# Substitutions in a minibinder against an antitoxin Panacea domain

The target is the antitoxin SocA-like Panacea domain-containing protein from Kosmotoga pacifica.

Target sequence: MVSNAIKNEELILNVLKLAGPITKTKLVKLLFLIDNEASAKINKKISSFAYVKYFYGPYPPELEDILSYLSAKGIIHYNENISCNGRRYYLISIDSPEYQKRGEMANIFSEKEEQIIRSIVNKYKDKSLEDILESVYALDSVEKATFGADIL

Starting binder: NPVLELIDYLERRLRPLLARMEELAADPGSEENRAEIRKIRAIFDKIYKEFEAAIKLSFKIRRILRQ

Structure prediction before any mutation:
């Protein structure tokens, strides 16, 4: 089967393909909502991410290394505009035409996993970060967790 | 964008406390450091809980006013 690292990368890339350019914070929330839905519907996450309760809710600490790797390989556009430049945000998008046109989700994800990914991204991709965070903060798993605790 | 500003303010206020606790934890055998960590953690937890409650209330009000 596909390794955890490859599956996590493919999840990120398929979310970006479906959503188009989005902020890092929105990407994080889409990934969490996908995994939360998968936990509810098929009793397992699609990713292997650990999610930790941070200031903007659930956050997967492993994400930064993957984004950095994909950016270094030229697969995504991911720029940090002077990290100390106040609250400048990071916009993330697929930077490779080859990856932009890939339709091979079936080789990586089951039909149920693919449906969950598409459903969550379509539901939230055009919502404001405020609307997305409202949905995330309403979840019992997030509500019950203390700061720094694992979620999912 | 008042909810996002509230979360941003919380992060800016609490992240230095996280950093300070991490610095003190670098010497885990120091009882003085462990005592200071406990003090900082108590301050952190109090502030975080108050702001989280405010954030949740803000989302609830936002939901009501959307109608």

Every structure and binding outcome here is a prediction from modelled complexes, not a measurement.

## Step 1

Would you expect changing the binder's glutamate 5 to arginine, proline 16 to valine and glutamate 52 to aspartate to destabilise the complex?

No, it is likely stabilised, and this variant becomes the parent sequence, the best so far. On helix 2, the shorter Asp52 keeps the salt bridge to target Lys53. Positions 5 and 16 make no steady target contact, but removing proline may regularise helix 1, where Glu11 gains a hydrogen bond to target Tyr56 and Arg15 meets target Phe55. No single substitution can be credited.

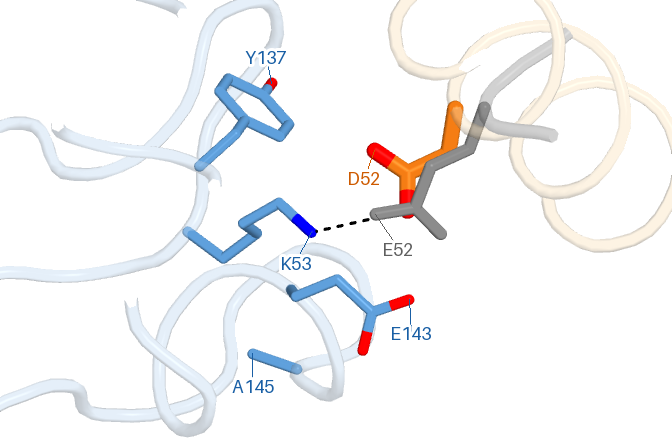
Glutamate 52 to aspartate near target Lys53 and Tyr137, with the old side chain gray, the new one orange and target residues blue. Only one of the repeated predictions is pictured each time, with dashes for its possible hydrogen bonds; the text counts only contacts that most of the models share.

## Step 2

Should aspartate 8 to serine, lysine 56 to glutamate and phenylalanine 59 to tyrosine go into affinity maturation?

No; they seem to undermine predicted binding severely, leaving no reliable placement. In the parent, Asp8 pairs with target Arg87, Lys56 pairs with target Glu143, and Phe59 rests against target Leu133, Glu134 and Tyr137. Serine removes one charge pairing, and glutamate probably turns the other into repulsion.

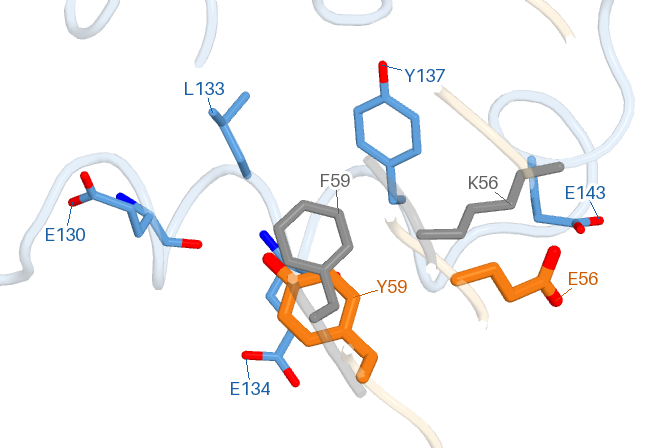
Phenylalanine 59 to tyrosine and lysine 56 to glutamate, overlaid on the parent's pose near target Tyr137 and Glu143.

## Step 3

Do proline 2 to methionine, glutamate 32 to lysine, alanine 42 to proline and tyrosine 48 to phenylalanine leave the target more firmly bound?

Yes, more firmly in the prediction, and all four enter the new parent sequence. Only position 48, on helix 2, touches the target steadily. Phenylalanine trades a hydrogen bond to target Tyr54's backbone for close contact with that residue, still meeting target Lys53 and Phe147. Binder Asp52 and Arg62 gain hydrogen bonds to target Tyr137 and Ser128, respectively. The gain belongs to the set.

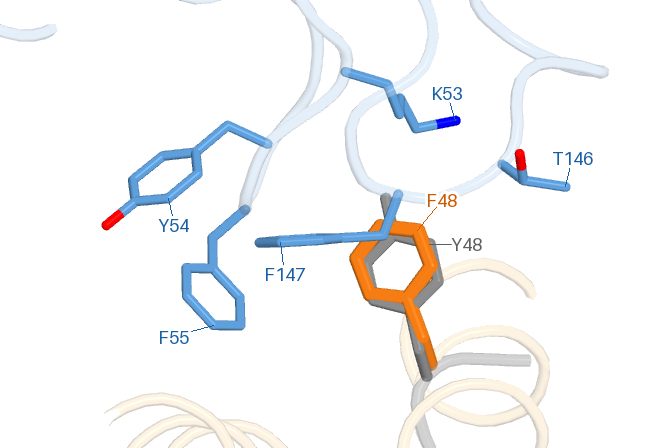
Tyrosine 48 to phenylalanine beside target Lys53, Tyr54 and Phe147.

## Step 4

Do aspartate 8 to asparagine, leucine 18 to lysine, isoleucine 55 to methionine and arginine 63 to threonine favour binding or disfavour it?

The model strongly disfavours them. Neutral Asn8 only grazes target Arg87, and Thr63 replaces a salt bridge to target Glu134 with a hydrogen bond. Lys18 keeps leucine's neighbours, target Phe55 and Phe147, but brings charge to an oily patch. Met55 retains isoleucine's partners, so the charge changes are the likelier costs.

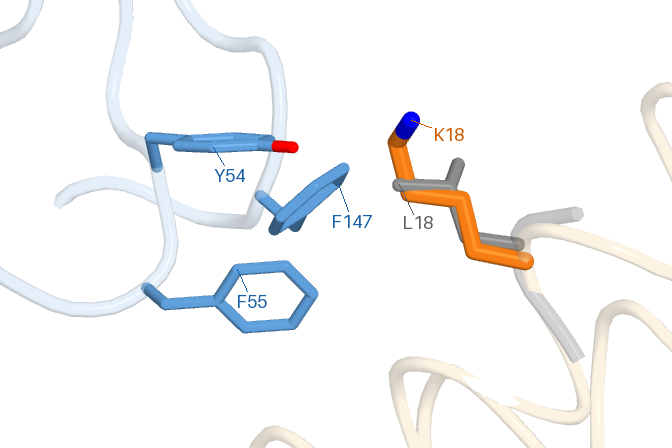
Leucine 18 to lysine beside target Tyr54, Phe55 and Phe147.

## Step 5

What is your best estimate: do phenylalanine 48 to tyrosine, aspartate 52 to glutamine and isoleucine 55 to leucine strengthen, weaken or preserve binding?

They roughly preserve it, by this estimate, and the parent stays. Tyr48 regains its hydrogen bond to target Tyr54's backbone. Gln52 gives up the salt bridge but hydrogen-bonds to target Lys53, Tyr137 and the Phe55 backbone. Leu55, like isoleucine, lies against target Tyr56 and Tyr137. These conservative exchanges appear to balance.

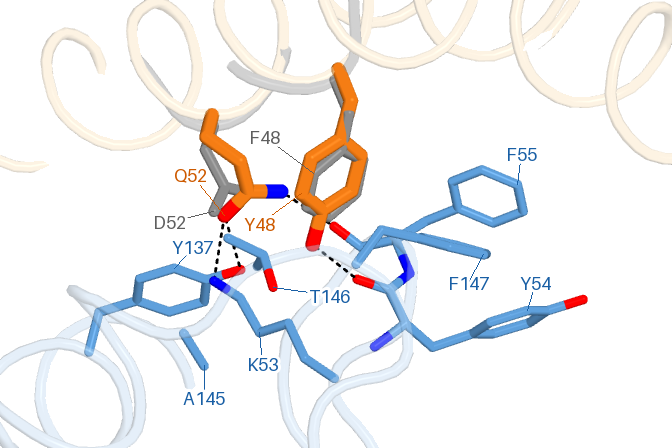
Phenylalanine 48 to tyrosine and aspartate 52 to glutamine near target Lys53, Tyr54 and Tyr137.

## Step 6

Would you expect isoleucine 7 to valine, leucine 14 to asparagine, phenylalanine 44 to histidine and phenylalanine 59 to tyrosine to destabilise the complex?

Yes, it is likely greatly destabilised, with no trustworthy arrangement. The parent's Ile7 and Leu14, on helix 1, cover target Tyr56 and Phe55, while Phe44 on helix 2 meets target Phe147. Smaller or more polar replacements probably shield these rings poorly, and Tyr59 adds a hydroxyl near target Leu133.

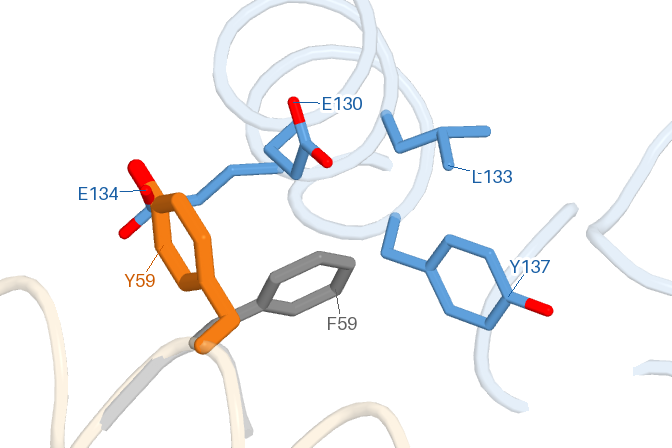
Phenylalanine 59 to tyrosine, overlaid on the parent's pose near target Leu133, Glu134 and Tyr137.

## Step 7

Should arginine 41 to lysine, phenylalanine 51 to valine, aspartate 52 to tyrosine and phenylalanine 59 to leucine go into affinity maturation?

No; predicted binding falls steeply, and the binder's position becomes uncertain. The parent's Arg41 hydrogen-bonds to target Phe147's backbone, and Phe51 spans target Phe55 and Tyr56. Losing two rings from helix 2 may leave gaps, while tyrosine cannot replace aspartate's charge opposite target Lys53.

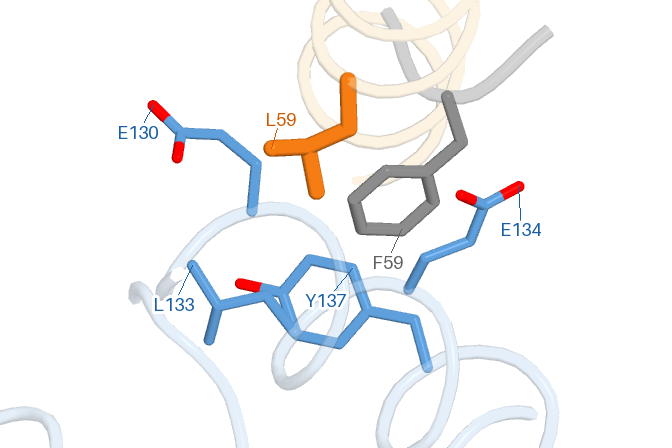
Phenylalanine 59 to leucine beside target Leu133, Glu134 and Tyr137.

## Step 8

Do arginine 15 to glutamate, aspartate 52 to histidine and arginine 66 to lysine leave the target more firmly bound?

No, less firmly in the prediction. His52 hydrogen-bonds to target Lys53 instead of forming a salt bridge, and reaches target Glu143. Glu15 still touches target Phe55, and Lys66 still pairs with target Asp131. The lost bridge might matter, but step 5 tolerates that loss, so the contacts do not settle the cause.

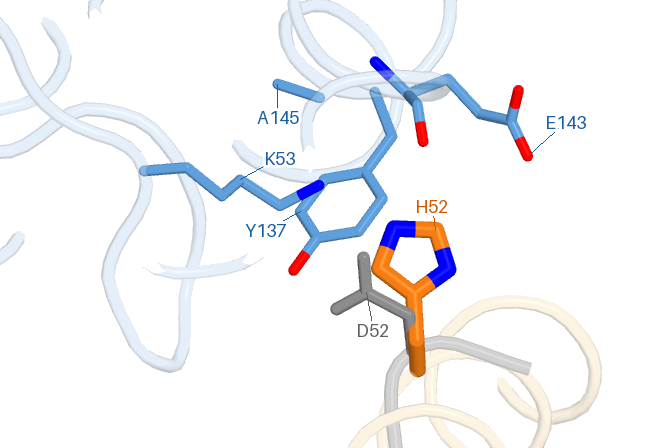
Aspartate 52 to histidine near target Lys53, Tyr137 and Glu143.

## Step 9

Do aspartate 8 to valine, leucine 14 to glutamine, arginine 15 to tyrosine and phenylalanine 44 to leucine favour binding or disfavour it?

The prediction disfavours them heavily and offers no dependable complex. Valine cannot pair with target Arg87. Positions 14 and 15 both border target Phe55 in the parent, so glutamine would bring polarity, and tyrosine bulk, to that ring. Leu44 probably covers less of target Phe147.

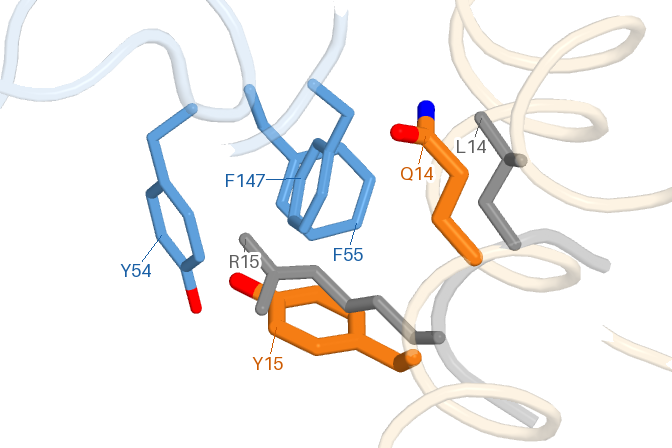
Arginine 15 to tyrosine and leucine 14 to glutamine, overlaid on the parent's pose near target Phe55.

## Step 10

Would you estimate that arginine 15 to glutamine, leucine 18 to lysine, phenylalanine 51 to lysine and arginine 63 to isoleucine strengthen, weaken or preserve binding?

They weaken it greatly, by this estimate, and docking becomes doubtful. The parent's Arg15, Leu18 and Phe51 all touch target Phe55. Burying lysines there would probably cost them their surrounding water without supplying an acidic partner. Isoleucine also cannot reproduce Arg63's bridge to target Glu134.

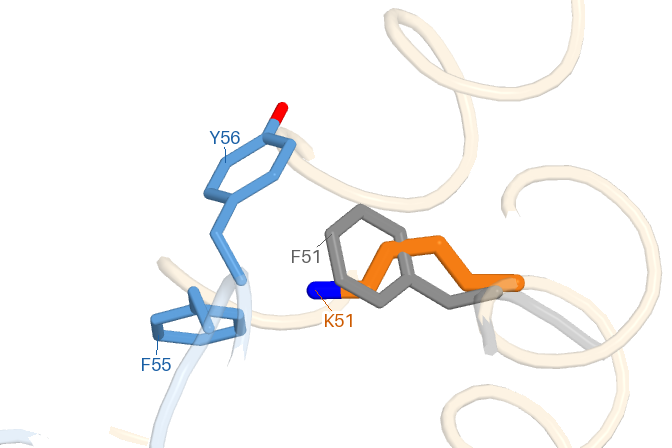
Phenylalanine 51 to lysine, overlaid on the parent's pose beside target Phe55 and Tyr56.

## Step 11

Would you expect leucine 18 to arginine, arginine 41 to leucine, aspartate 52 to glutamate and phenylalanine 59 to valine to destabilise the complex?

Yes, it is likely much less stable. Arg18 loses target Phe55, and Leu41 loses the backbone hydrogen bond to target Phe147. Glu52 keeps target Lys53 but drops the bond to Tyr137. Val59 touches target Glu130 and Glu134 but no longer Leu133 or Tyr137, suggesting that it is too short.

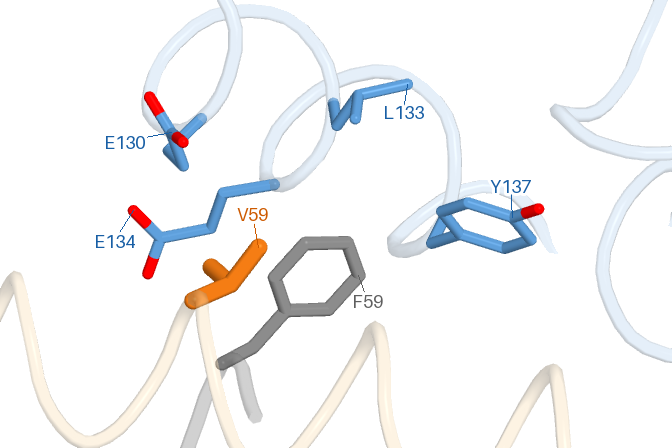
Phenylalanine 59 to valine near target Glu130, Leu133, Glu134 and Tyr137.

## Step 12

Should isoleucine 7 to leucine, arginine 41 to alanine, phenylalanine 51 to arginine and phenylalanine 59 to asparagine go into affinity maturation?

No; expected binding drops sharply, with no convincing fit. Leu7 is a mild change beside target Tyr56, but alanine's side chain cannot hydrogen-bond to target Phe147. Arg51 and Asn59 put charged or polar groups where rings cover target Phe55 and Leu133, plausibly the larger cost.

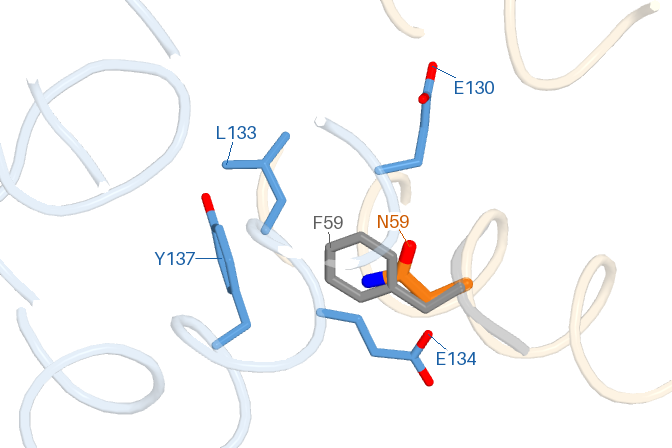
Phenylalanine 59 to asparagine, overlaid on the parent's pose near target Leu133 and Tyr137.

## Step 13

Do arginine 15 to glutamate, arginine 41 to lysine and phenylalanine 59 to proline leave the target more firmly bound?

No, far less firmly in the prediction, which cannot place the binder reliably. Proline removes the ring facing target Leu133 and Tyr137 and may kink helix 2. Glu15, beside target Phe55, also appears in the milder decline of step 8, casting suspicion on Pro59 or on Lys41, near target Phe147.

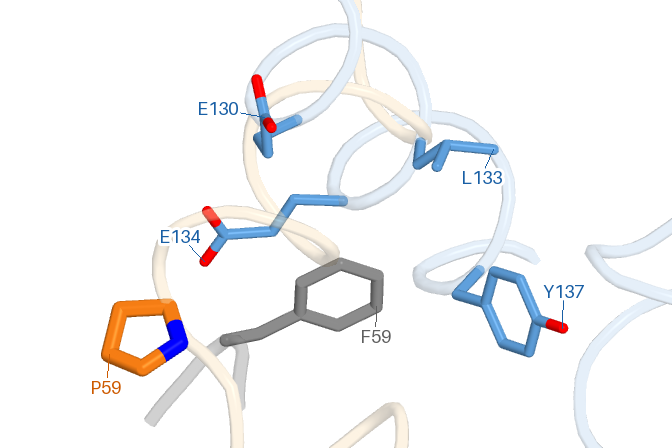
Phenylalanine 59 to proline, overlaid on the parent's pose near target Leu133, Glu134 and Tyr137.

## Step 14

Do leucine 14 to serine, phenylalanine 48 to glutamate and isoleucine 55 to threonine favour binding or disfavour it?

They are computed to disfavour it strongly, leaving the binding geometry unresolved. The parent's Leu14 meets target Phe55, Phe48 meets target Tyr54 and Phe147, and Ile55 meets target Tyr56 and Tyr137. Each replacement is smaller and more polar, probably stripping hydrophobic cover from these rings.

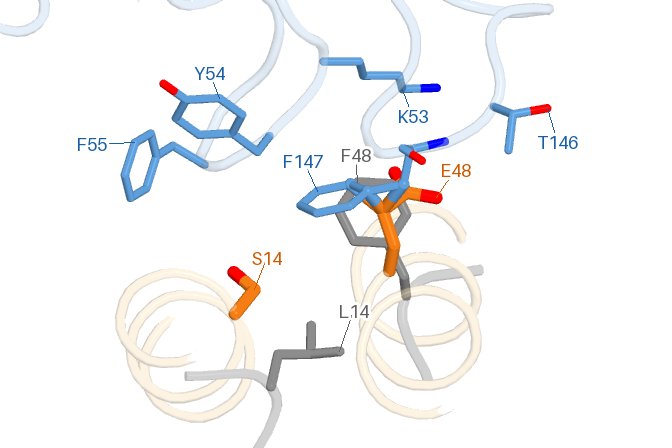
Phenylalanine 48 to glutamate and leucine 14 to serine near target Tyr54, Phe55 and Phe147.

## Step 15

Would you estimate that leucine 14 to methionine, isoleucine 55 to arginine and arginine 63 to glutamine strengthen, weaken or preserve binding?

They weaken it substantially, by this estimate. Met14 keeps target Phe55. Arg55 hydrogen-bonds to target Tyr137 but loses Tyr56, and binder Asp52 loses its own bond to Tyr137. Gln63 scarcely reaches target Glu134, although binder Arg62 and Arg66 now pair with it. The new polar contacts apparently cannot repay the losses.

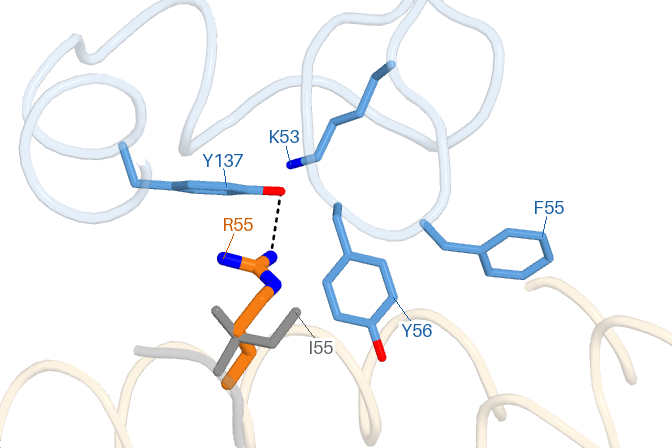
Isoleucine 55 to arginine near target Tyr56 and Tyr137.

## Step 16

Would you expect arginine 15 to methionine, phenylalanine 48 to proline, phenylalanine 59 to alanine and arginine 62 to phenylalanine to destabilise the complex?

Yes, likely severely, and no credible docking emerges. Methionine might still suit target Phe55, but Pro48 and Ala59 remove contacting rings, and proline may distort helix 2. Phe62 can reproduce neither arginine's hydrogen bond to target Ser128 nor its salt bridge to Asp131.

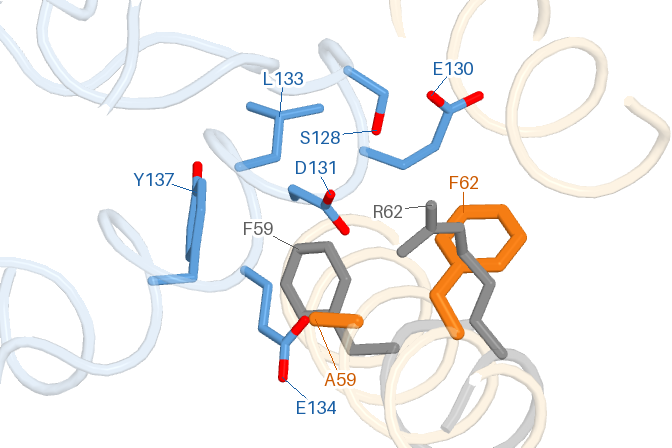
Arginine 62 to phenylalanine and phenylalanine 59 to alanine, overlaid on the parent's pose near target Ser128, Asp131 and Leu133.

## Step 17

Should phenylalanine 51 to valine, aspartate 52 to tryptophan, phenylalanine 59 to lysine and arginine 62 to histidine go into affinity maturation?

No; modelled binding suffers badly, and the binder's placement is unreliable. Val51 offers less surface to target Phe55 and Tyr56, while Trp52 may crowd target Lys53. Lys59 puts charge by target Leu133, and mostly neutral His62 is probably a poor partner for target Asp131.

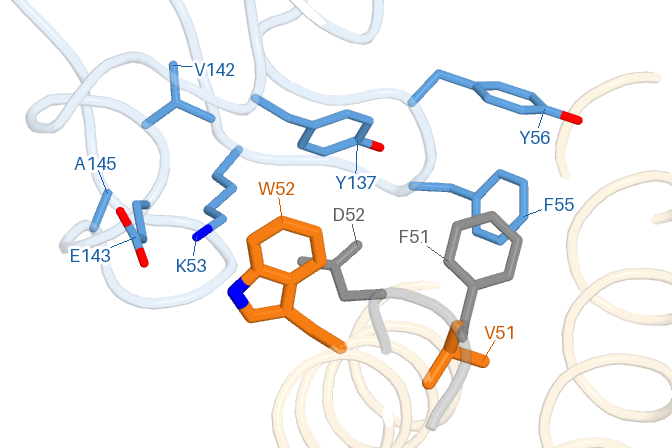
Aspartate 52 to tryptophan and phenylalanine 51 to valine, overlaid on the parent's pose near target Lys53, Phe55 and Tyr56.

## Step 18

Do leucine 14 to isoleucine, phenylalanine 48 to methionine and phenylalanine 59 to tryptophan leave the target more firmly bound?

No, much less firmly in the prediction. Ile14 keeps target Phe55, while Met48 gains it but loses target Lys53 and Tyr54. Trp59 adds target Glu130 to phenylalanine's partners, yet binder Asp52 and Ile55 lose their contacts with target Tyr137. All three replacements are hydrophobic, so shape seems to matter too.

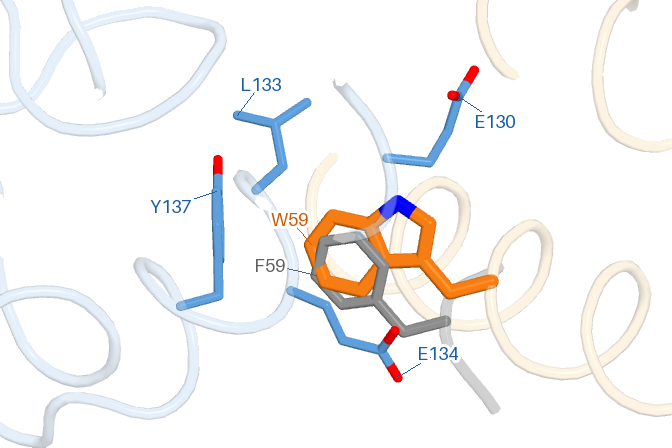
Phenylalanine 59 to tryptophan beside target Glu130, Leu133, Glu134 and Tyr137.

## Step 19

Do leucine 4 to lysine, aspartate 52 to glutamine and isoleucine 55 to leucine favour binding or disfavour it?

The model disfavours them. On helix 1, Leu4 has no steady target contact, whereas Lys4 approaches the like-charged target Arg87. Gln52 hydrogen-bonds only to target Lys53, and Leu55 keeps isoleucine's partners. Step 5 tolerates these latter substitutions, so repulsion from Lys4 is a plausible cause, though that step also has Tyr48.

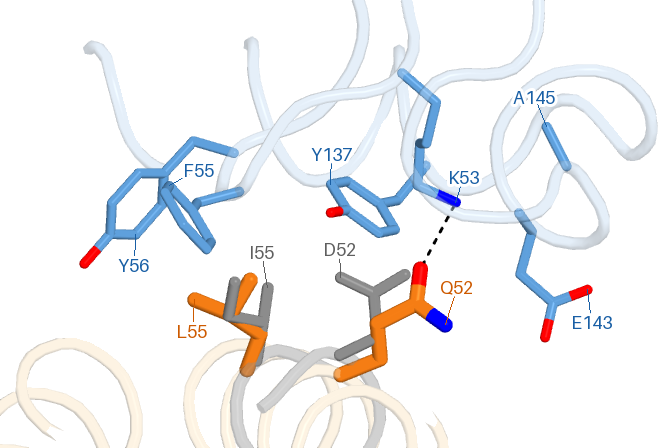
Aspartate 52 to glutamine and isoleucine 55 to leucine near target Lys53, Tyr56 and Tyr137.

## What the target wants

The best design comes from step 3 and also carries the substitutions of step 1. It is predicted to bind far better than the starting binder, with a confidently modelled interface.

Final binder: NMVLRLIDYLERRLRVLLARMEELAADPGSEKNRAEIRKIRPIFDKIFKEFDAAIKLSFKIRRILRQ

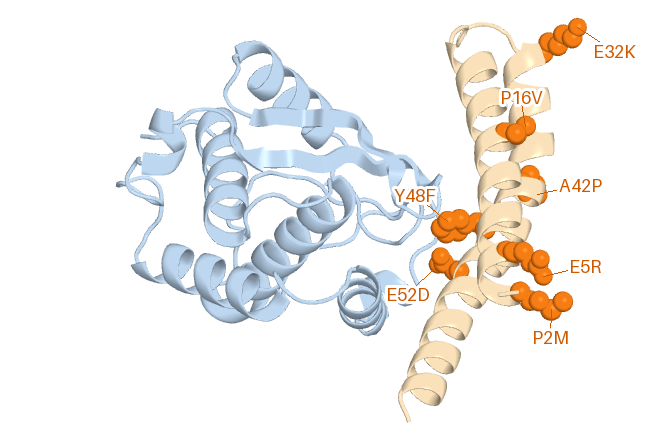
The final complex, with the target pale blue, the binder pale orange and side chains that differ from the start as orange spheres.

The predictions favour well-fitted hydrophobic side chains over the target's Tyr54, Phe55, Tyr56, Tyr137 and Phe147. The binder supplies Ile7, Leu14 and Leu18 from helix 1, and Phe44, Phe48, Phe51, Ile55 and Phe59 from helix 2. Every variant replacing Phe59 fares far worse, though each carries other substitutions. Tyr48, Gln52 and Leu55 are tolerated together.

Around this core, the predictions favour complementary charges: binder Asp8 for target Arg87, Asp52 for target Lys53, Lys56 for target Glu143, Arg63 for target Glu134, and Arg62 and Arg66 for target Asp131. Binder Glu11 and Arg41 add hydrogen bonds to target Tyr56 and the Phe147 backbone, and Arg15 borders target Phe55.

The modelled outcomes argue against charged, polar or undersized residues in the hydrophobic core, proline at contact positions in helix 2, removing several salt bridges together, and positive charge near target Arg87.